# Shaping an antibody Fv against a bacterial dehydratase

The starting design was an antibody Fv lying across the β-strands and adjoining loops of 3-hydroxyacyl-[acyl-carrier-protein] dehydratase from Eubacteriales. The heavy chain supplied most of the interface, while the light chain reached the target's N-terminus.

Target sequence: MLNKEQIMEILPHRPPMLLVDEILEMDEEHAVGTLHLTGDEFFFQGHFPGNPIMPAVFRLEALAQVGGVALLSIPEFKGKTAVYTGIDKAKFRAMAKPGDTLRLEVRFVKRRGPMAVAEGVAWVGDQKAAEAEIKCMVIMD

Starting design: VH: QVQLQQSRAELARPGASVKMSCKASGYNFERGSIQWVKQRPGQALEWIGYISPYFEYAKNNQKFKDKATLTADKSSSTAYMQLSSLTSDDSAVYYCARVYDHEIYWGQGTTLTVSS VL: DIVLTQSPAILSVTPGDSVSLSCRASQSIDKHLHWYQQRSHESPRLLITYANTLASGIPSRFSGNGSGTDFTLNINSVETEDFGMYFCQQSGTLPLTFGGGTKLEIK

Predicted structure:
């Protein structure tokens, strides 16, 4: 569906904070993206020396970026910025390490104007590296 | 080994409904989506839609919005497609396929024949 | 909907020949074009993803190129198991759509 250049046309994020590599599937209520971990990502610095593990919060950020692509593709939100308003029910079962590829899936369960609630799941192989309910708001000027 | 086992061939009359199954094995059924595709003899394949078992979320091709209903049962690792108000145009082979990032695994197909 | 036009409809060749199959999209789909093989009475088999990436387990005699609207599947030195139908499919825009196919048959 979308490569990294096309994602940057939608999201305001840039390296090193732009995490998502591509969008595989996207519609009005559902999106799927990927992130391949090379080990050179900034968040491995110090986390942990000799044992690189992707911090759990960046797994959530990757999910939010996938949801952000879908949300900011809506014409009325094009060119805007989405910000978190809450995170509920976060669970982290498997770890994510250099060499892993995350499958990042989100589904919007509620949208009311600029406010949205999405369920997210991040997969490493067949294991859940993150699950959460992410609440966000599009900043309308 | 990833495998999608589809239900046996169906014979139906116009106006009836049928429900086909696609049983997954060899992977975590909740990971990824199941695609459904229609193939009539001598015609291009048509995308019906997909279902995400984790979310129980289905997206249909608008062309099939009132024709096909996609569901999944996590406990049996089985995806279903129900076709309603059958006509002779619904006679085809129907495939399920698992899309796993950049890979795809196909079921063997279910043949539906609609005749009066 | 994006229309994919494949040509030729039928391509008759002798084993050992090299061939090119064409797929043209009605609008730009960047590199979101995939190639499938389907032998008689079998499920489709992915050959090429994203215009030019060889799928896992596919022989290197298969290759793809193109971007935008014009795409080509190449088969270098056709083998007897290669005869059958070949489809292109786009994933650039929903709904997903397929080409009408090219039948590769023995001369």
């Amino acid at each position: 569906m979308l490569n990294k250049e096309q994602i940057m046309e939608i999201l305001p994020h840039r390296p090193p904070m732009l995490l998502v590599d591509e969008i595989l599937e996207m519609d009005e209520e559902h999106a799927v993206g990927t992130l391949h971990l090379t080990g050179d990502e900034f968040f491995f610095q110090g986390h942990f020396p000799g044992n690189p593990i992707m911090p759990a919060v960046f797994r959530l950020e990757a999910l939010a970026q996938v949801g952000g692509v879908a949300l900011l593709s809506i014409p009325e939100f094009k060119g805007k910025t989405a910000v978190y308003t809450g995170i509920d029910k976060a669970k982290f079962r498997a770890m994510a390490k250099p060499g892993d590829t995350l499958r990042l899936e989100v589904r919007f369960v509620k949208r009311r104007g600029p406010m949205a609630v999405a369920e997210g799941v991040a997969w490493v192989g067949d294991q859940k590296a993150a699950e959460a309910e992410i609440k966000c708001m599009v900043i309308m000027d | 080994q990833v495998q999608l086992q589809q239900s046996r061939a169906e014979l139906a009359r116009p106006g009836a409904s049928v429900k086909m199954s696609c049983k997954a094995s060899g992977y975590n059924f909740e990971r990824g989506s199941i695609q459904w595709v229609k193939q009539r003899p001598g015609q291009a394949l048509e995308w019906i839609g997909y279902i995400s078992p984790y979310f129980e979320y289905a997206k249909n091709n608008q062309k099939f919005k009132d024709k096909a209903t996609l569901t999944a049962d996590k406990s049996s690792s089985t995806a279903y497609m129900q076709l309603s108000s059958l006509t002779s145009d619904d006679s085809a082979v129907y495939y399920c396929a698992r899309v796993y990032d950049h890979e795809i695994y196909w079921g063997q197909g279910t043949t539906l024949t609609v005749s009066s | 909907d994006i229309v994919l036009t494949q040509s030729p409809a039928i391509l008759s060749v002798t084993p050992g020949d090299s061939v090119s199959l064409s797929c043209r999209a009605s609008q730009s789909i960047d590199k979101h074009l995939h190639w499938y093989q389907q032998r008689s009475h079998e499920s489709p088999r992915l050959l090429i993803t994203y215009a030019n990436t060889l799928a896992s387990g596919i022989p290197s005699r298969f290759s793809g190129n193109g971007s935008g609207t014009d795409f080509t599947l190449n088969i270098n030195s056709v083998e007897t198991e290669d005869f059958g139908m070949y489809f292109c499919q786009q994933s650039g825009t929903l709904p997903l759509t397929f080409g009408g196919g090219t039948k590769l048959e023995i001369k």

All structures and outcomes described here were computed from models of the interface, and none was measured. Numbering runs sequentially along each chain, not by an antibody scheme, and binder residues are marked heavy or light.

In CDR-H1, heavy Glu30 and Arg31 lay against target Trp123, with heavy Glu30 also pairing with target Lys128. In CDR-H2, heavy Tyr54 and Phe55 covered the strands around target Val121, while heavy Ser33, Tyr50, Tyr57 and Lys59 faced the acidic stretch from target Glu25 to Glu29. In CDR-H3, heavy Asp101 formed a salt bridge with target Arg103, and heavy His102 hydrogen-bonded to target Glu22. Light Asp30 and His32 met target Asn3 and Met1, respectively.

## CDR-H3 and the light-chain rim

Round 1 combined heavy V99T, heavy E103H and light T53N, and with these present the hold on the target was predicted to loosen. Heavy Val99 had only grazed target Arg103, the other positions had no lasting contact, and none of the replacements found one. Nearby, heavy Ser33 and Tyr50 lost their hydrogen bonds to target Glu25 and Asp27, although heavy Lys59 gained a salt bridge to the latter. The effect was probably indirect, and the starting sequence remained the working design.

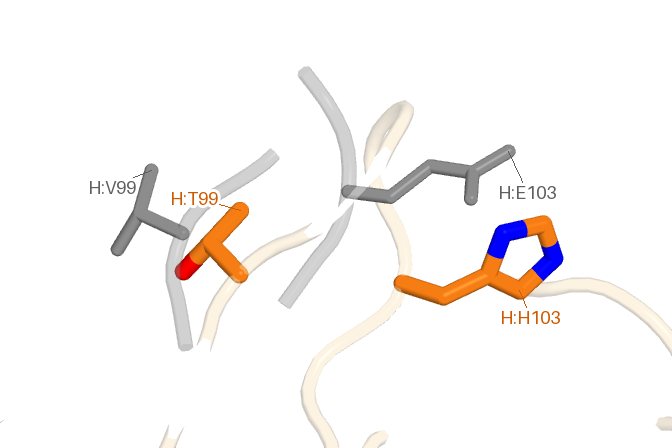
Heavy V99T and E103H, with old side chains in gray and new ones in orange; target residues, blue in these close-ups, are too distant to appear here. These views use one predicted model apiece and draw its polar contacts as dashes; the text follows the consensus of the predictions, so the two can differ.

In round 2, light K31N in CDR-L1 favored binding in the model. The lysine had made no stable contact, whereas the asparagine just brushed target Asn3, and heavy His102 now packed against target Glu22. A short, neutral amide may sit more comfortably beside the target's N-terminus, but such small contact changes do not fully explain the gain. The swap entered the working design.

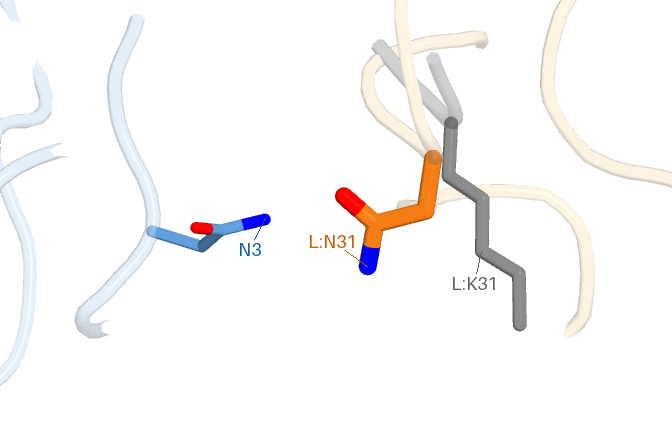
Light K31N beside target Asn3.

Round 3 brought together heavy D101N, heavy I104A and light L96Y, giving a much poorer predicted binder than the working design. Heavy Asn101 stayed against target Leu24 but exchanged the salt bridge to target Arg103 for a hydrogen bond. Heavy position 104 was out of contact before and after. Light Tyr96 reached target Asp27, which the leucine had not, yet the whole Fv shifted, and heavy Ser33 and Tyr50 lost their hydrogen bonds to the target. Changing bulk near the junction of the two domains may have disturbed the seating, though no single swap could be blamed. None was kept.

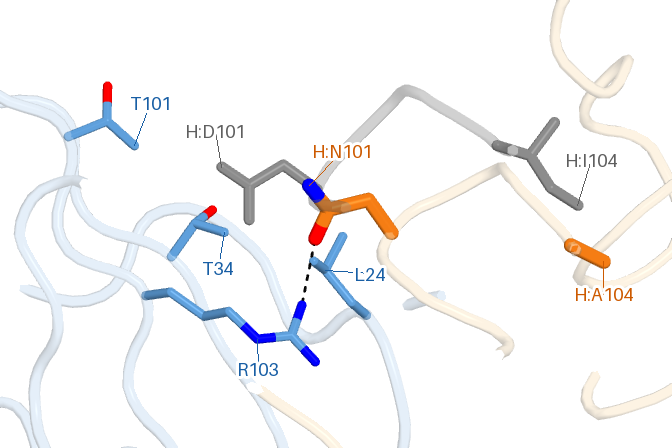
Heavy D101N and I104A, with target Leu24, Thr34, Thr101 and Arg103.

## The acidic strand and its neighbors

Round 4 introduced heavy Y50H, light D30E and light S91E, and the modelled grip weakened. Heavy Tyr50 had hydrogen-bonded to target Asp27 and His30, while the shorter histidine merely rested on target Glu25. Light Glu30 bonded to target Gln6 in place of Asn3, and light Glu91 packed against target Met1 without the backbone hydrogen bond seen with serine. Losing polar anchors while adding a carboxylate near an acidic surface was a plausible cost. The working design was unchanged.

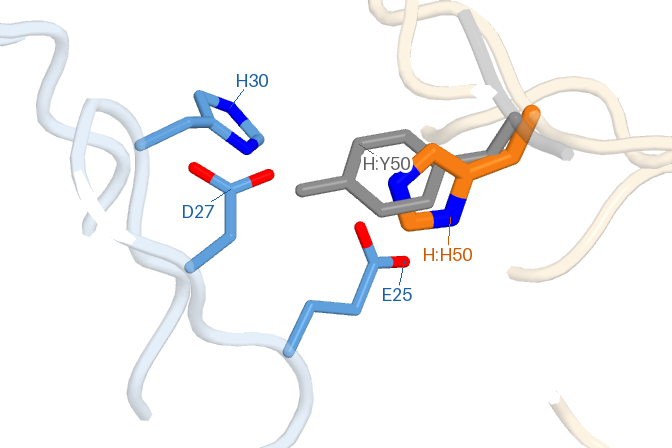
Heavy Y50H with target Glu25, Asp27 and His30.

Round 5 made the single swap heavy H102Y, which strongly disfavored predicted binding. Tyrosine still hydrogen-bonded to target Glu22, but its ring lay on target Leu24 instead of against the glutamate. Further along that strand, heavy Ser33 lost its bond to target Glu25, and heavy Tyr50 lost its bond to target Asp27 and its packing on target His30. The longer side chain seemed to keep its own partner at its neighbors' expense, so histidine stayed.

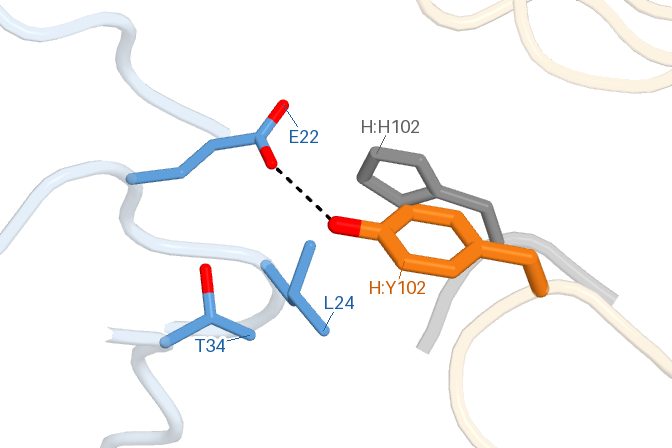
Heavy H102Y with target Glu22, Leu24 and Thr34.

The round 6 variant, carrying heavy Y57K, K59R and H102K, was computed to bind far less well than the working design. Heavy Arg59 formed salt bridges with target Asp27, Glu28 and Glu29, where the lysine had paired only with Glu28. However, heavy Tyr57 had bonded to target Asp27 and spread over Glu29, His30 and Arg107, and its replacement touched only Arg107. Heavy Lys102 left target Glu22 for Met1, and heavy Ser33 and Tyr50 again lost hydrogen bonds along the acidic strand. Extra positive charge apparently could not make up for the well-seated rings, and the set was dropped.

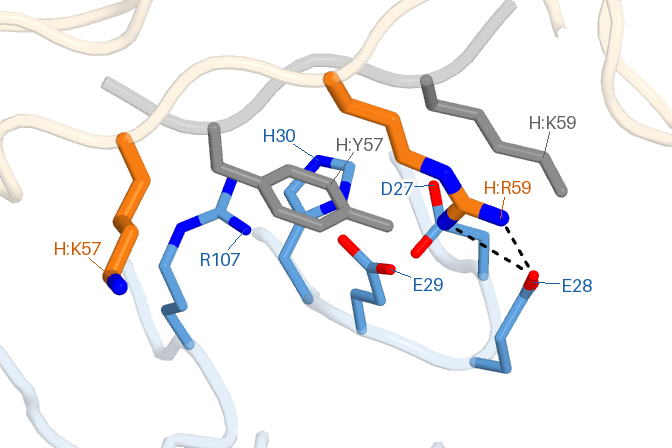
Heavy Y57K and K59R with target Asp27, Glu28, Glu29, His30 and Arg107.

Round 7 combined heavy Y50R, heavy D101N and light H32N, and the hold was predicted to tighten. Heavy Arg50 gave up the tyrosine's contact with target His30, but formed salt bridges to target Glu25 and Asp27 and bonded to the backbone of target Met26. A long side chain ending in a guanidinium group is well suited to spanning neighboring carboxylates. Heavy Asn101 again hydrogen-bonded to target Arg103, and light Asn32 kept the contacts with target Met1 while releasing Leu2 and Gln6. Heavy Tyr100 also came to rest on target Arg103, and light Tyr50 on target Met1.

The arginine was the most persuasive explanation, although it was never tested alone. D101N had now appeared in both an unfavorable and a favorable set, leaving its own effect unresolved. All three swaps were carried forward.

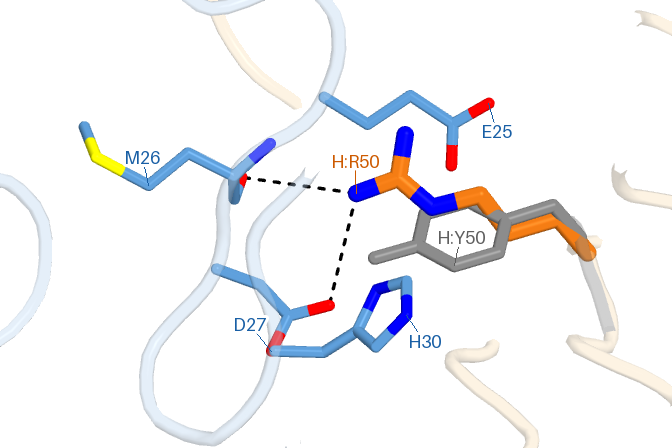
Heavy Y50R with target Glu25, Met26, Asp27 and His30.

## CDR-H3 and the central strands

Round 8 placed heavy H102Y in this new background, where it disfavored binding in the model. The tyrosine kept the histidine's hydrogen bond to target Glu22 and its contact with Leu24, but no longer packed against Glu22. Heavy Ser33, Arg50 and Ser52 lost hydrogen bonds to target Glu25, Met26 and Glu105, respectively. A penalty in two backgrounds suggested that this site suits the compact imidazole, which was retained.

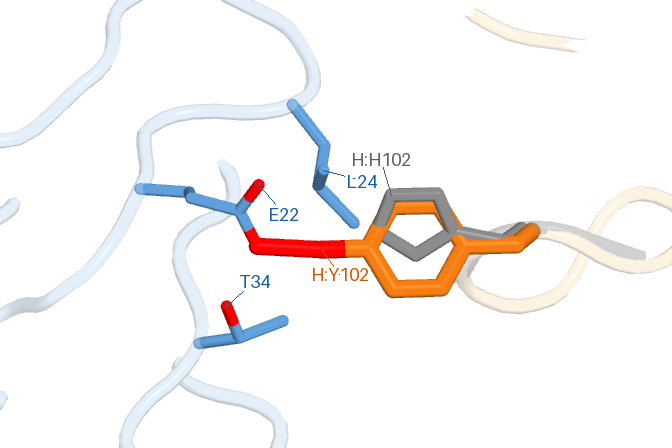
Heavy H102Y beside target Glu22, Leu24 and Thr34.

Round 9 tried heavy F55L, heavy N101L and light D30N, yielding a weaker predicted binder than the working design. Heavy Leu55 covered most of the phenylalanine's footprint but no longer reached target His30. Heavy Leu101 left target Leu24 and packed on Thr101 and Arg103, with no polar group to hydrogen-bond to the arginine. Light Asn30 only skimmed target Gln6, to which the aspartate had been bonding. Each swap gave something up, so the cost could not be apportioned, and none was adopted.

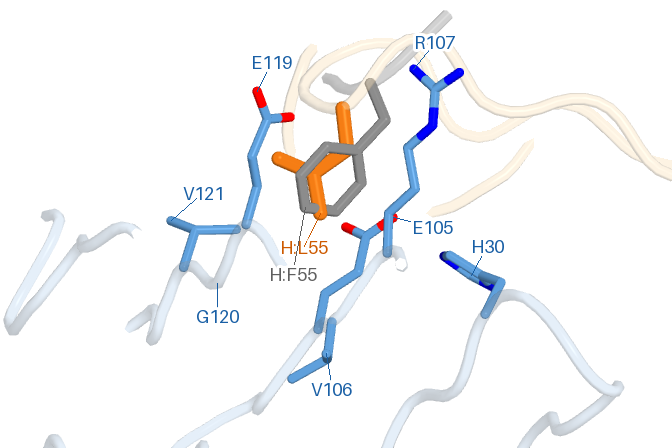
Heavy F55L with target His30, Glu105, Val106, Arg107, Glu119, Gly120 and Val121.

Round 10 changed only heavy Y100D, and the computed hold grew firmer. The tyrosine had simply leaned on target Arg103, whereas the aspartate formed a salt bridge with it. This gave the arginine an acidic partner again, one position along from the original heavy Asp101. Heavy Arg31 left its salt bridge with target Asp126 and settled against target Arg103, where the new carboxylate may have eased the repulsion between like charges. Heavy Ser33 lost its bond to target Glu25, so that bond was evidently not needed for a gain. The swap joined the working design.

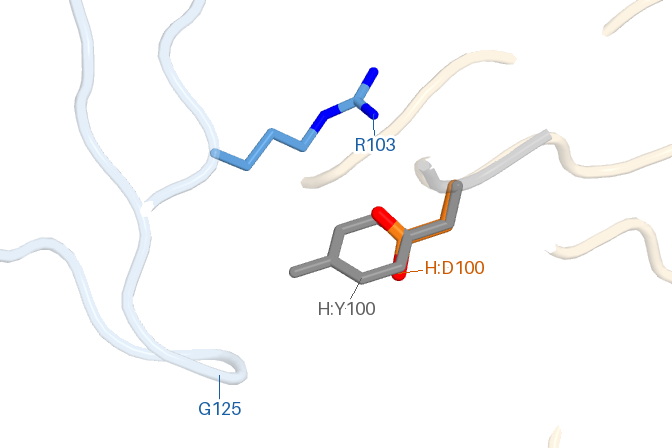
Heavy Y100D with target Arg103 and Gly125.

## CDR-L1 and CDR-H1

In round 11, light D30G had an essentially neutral influence on predicted binding. Glycine gave up the hydrogen bond to target Gln6 and made no lasting contact, while heavy Ser33 regained target Glu25 and heavy His102 packed on target Glu22. Either the bond at the rim was worth little, or these adjustments offset its loss. The working design kept its aspartate.

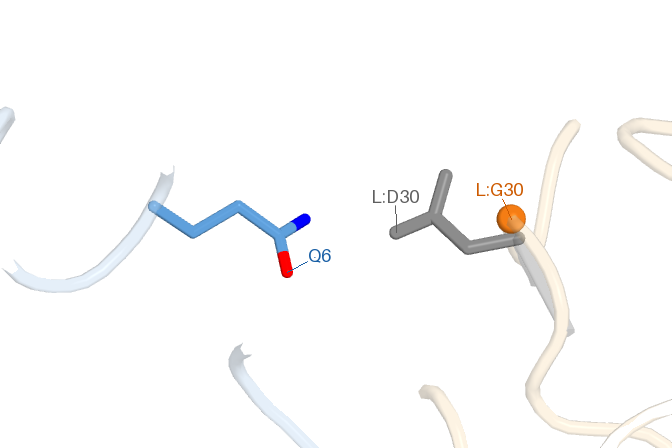
Light D30G near target Gln6.

The heavy R31A variant of round 12 was expected to bind less well than the working design. The arginine had packed on target Arg103, Trp123 and Gly125 and bonded to the Gly125 backbone, while alanine retained only Trp123. Heavy Glu30 also lost its salt bridge to target Lys128, and hydrogen bonds recovered by heavy Ser33, Arg50 and Ser52 did not compensate. The arginine's reach and packing appeared to outweigh the like charge beside it, and it was kept.

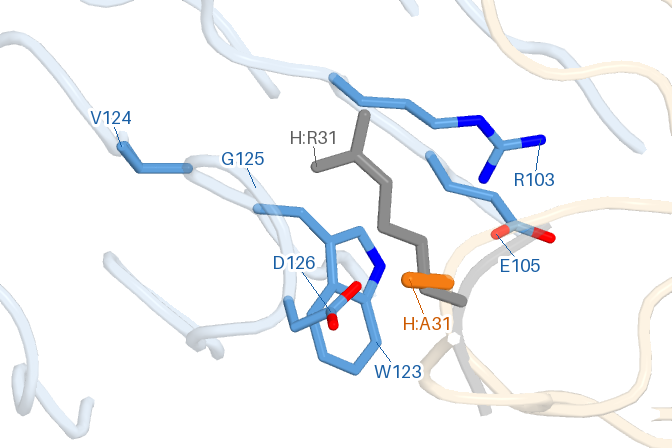
Heavy R31A with target Arg103, Trp123, Gly125 and Asp126 among the surrounding residues.

Round 13 combined heavy E30R, G32Y and Y54Q, and the predicted hold slackened. Heavy Arg30 still lay on target Trp123, but set a positive charge beside target Lys128 where there had been a salt bridge. Heavy Tyr32 packed on target Arg103 and lacked the glycine's backbone bond to target Glu105. Heavy Gln54 kept target Val121 but lost the tyrosine's packing on Lys128 and its bond to Glu131. Any of these could have contributed, and all were left behind.

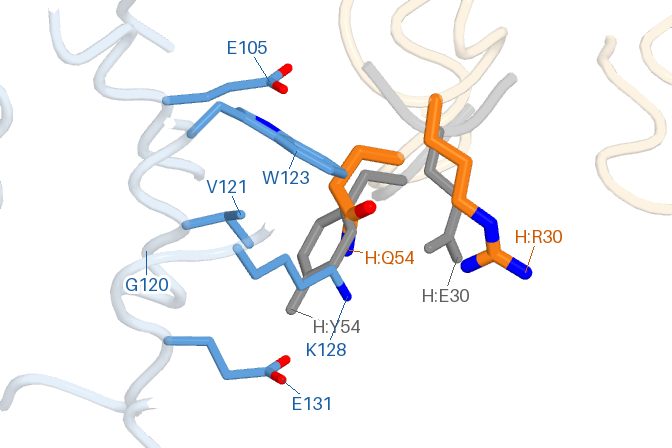
Heavy Y54Q and E30R with target Val121, Trp123, Lys128 and Glu131 among the residues drawn.

Round 14 made heavy Y27F, with little effect on modelled binding. Both rings only grazed target Asp126, so the hydroxyl seemed to add little at this edge. The tyrosine remained.

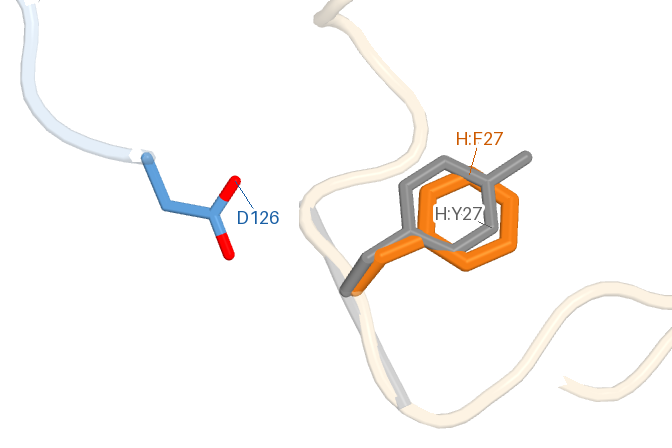
Heavy Y27F near target Asp126.

In round 15, light D30T gave about as good a predicted binder as the working design. Threonine replaced the hydrogen bond to target Gln6 with a glancing contact, and the heavy chain adjusted just as it had with glycine. Together, the two results suggested a tolerant position. The swap was not taken up.

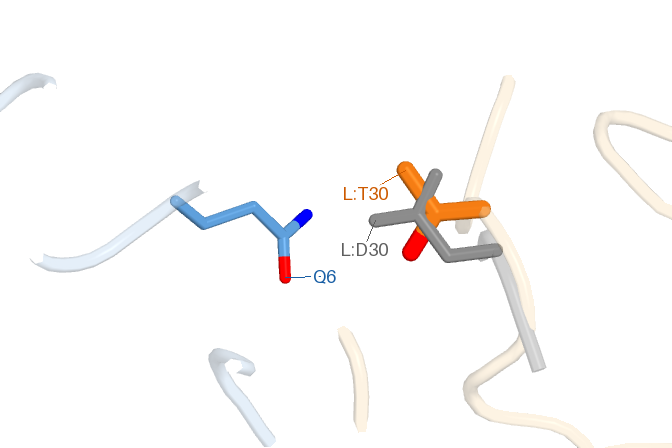
Light D30T near target Gln6.

## The interface as a whole

The best design overall came from round 10 and carried heavy Y50R, Y100D and D101N with light K31N and H32N. Its interface was modelled with confidence, and it was predicted to bind far better than the starting design.

Final design: VH: QVQLQQSRAELARPGASVKMSCKASGYNFERGSIQWVKQRPGQALEWIGRISPYFEYAKNNQKFKDKATLTADKSSSTAYMQLSSLTSDDSAVYYCARVDNHEIYWGQGTTLTVSS VL: DIVLTQSPAILSVTPGDSVSLSCRASQSIDNNLHWYQQRSHESPRLLITYANTLASGIPSRFSGNGSGTDFTLNINSVETEDFGMYFCQQSGTLPLTFGGGTKLEIK

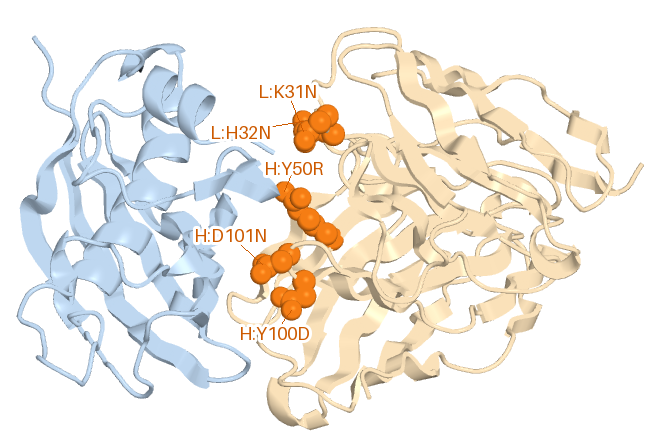
The final complex, with the target in pale blue, the binder in pale orange and side chains that differ from the start as orange spheres.

The predictions favored charges placed against specific partners. Aspartate at heavy 100, facing target Arg103, was supported by a single swap. Arginine at heavy 50, spanning target Glu25 and Asp27, was supported only in combination, as was asparagine at heavy 101. Single swaps also favored keeping a long arginine at heavy 31, against target Trp123 and Gly125, and a compact histidine at heavy 102, against target Glu22.

Grouped swaps pointed, less firmly, to keeping aromatic rings at heavy 54, 55 and 57, glutamate at heavy 30 opposite target Lys128, and glycine at heavy 32. Near the target's N-terminus, the models favored small neutral amides at light 31 and, tentatively, light 32. Light 30 tolerated glycine or threonine, and heavy 27 accepted phenylalanine.

The changes to avoid, on these predictions, were tyrosine at heavy 102, truncation of heavy Arg31, and sets that traded seated rings for extra positive charge or repacked the junction between the heavy and light domains.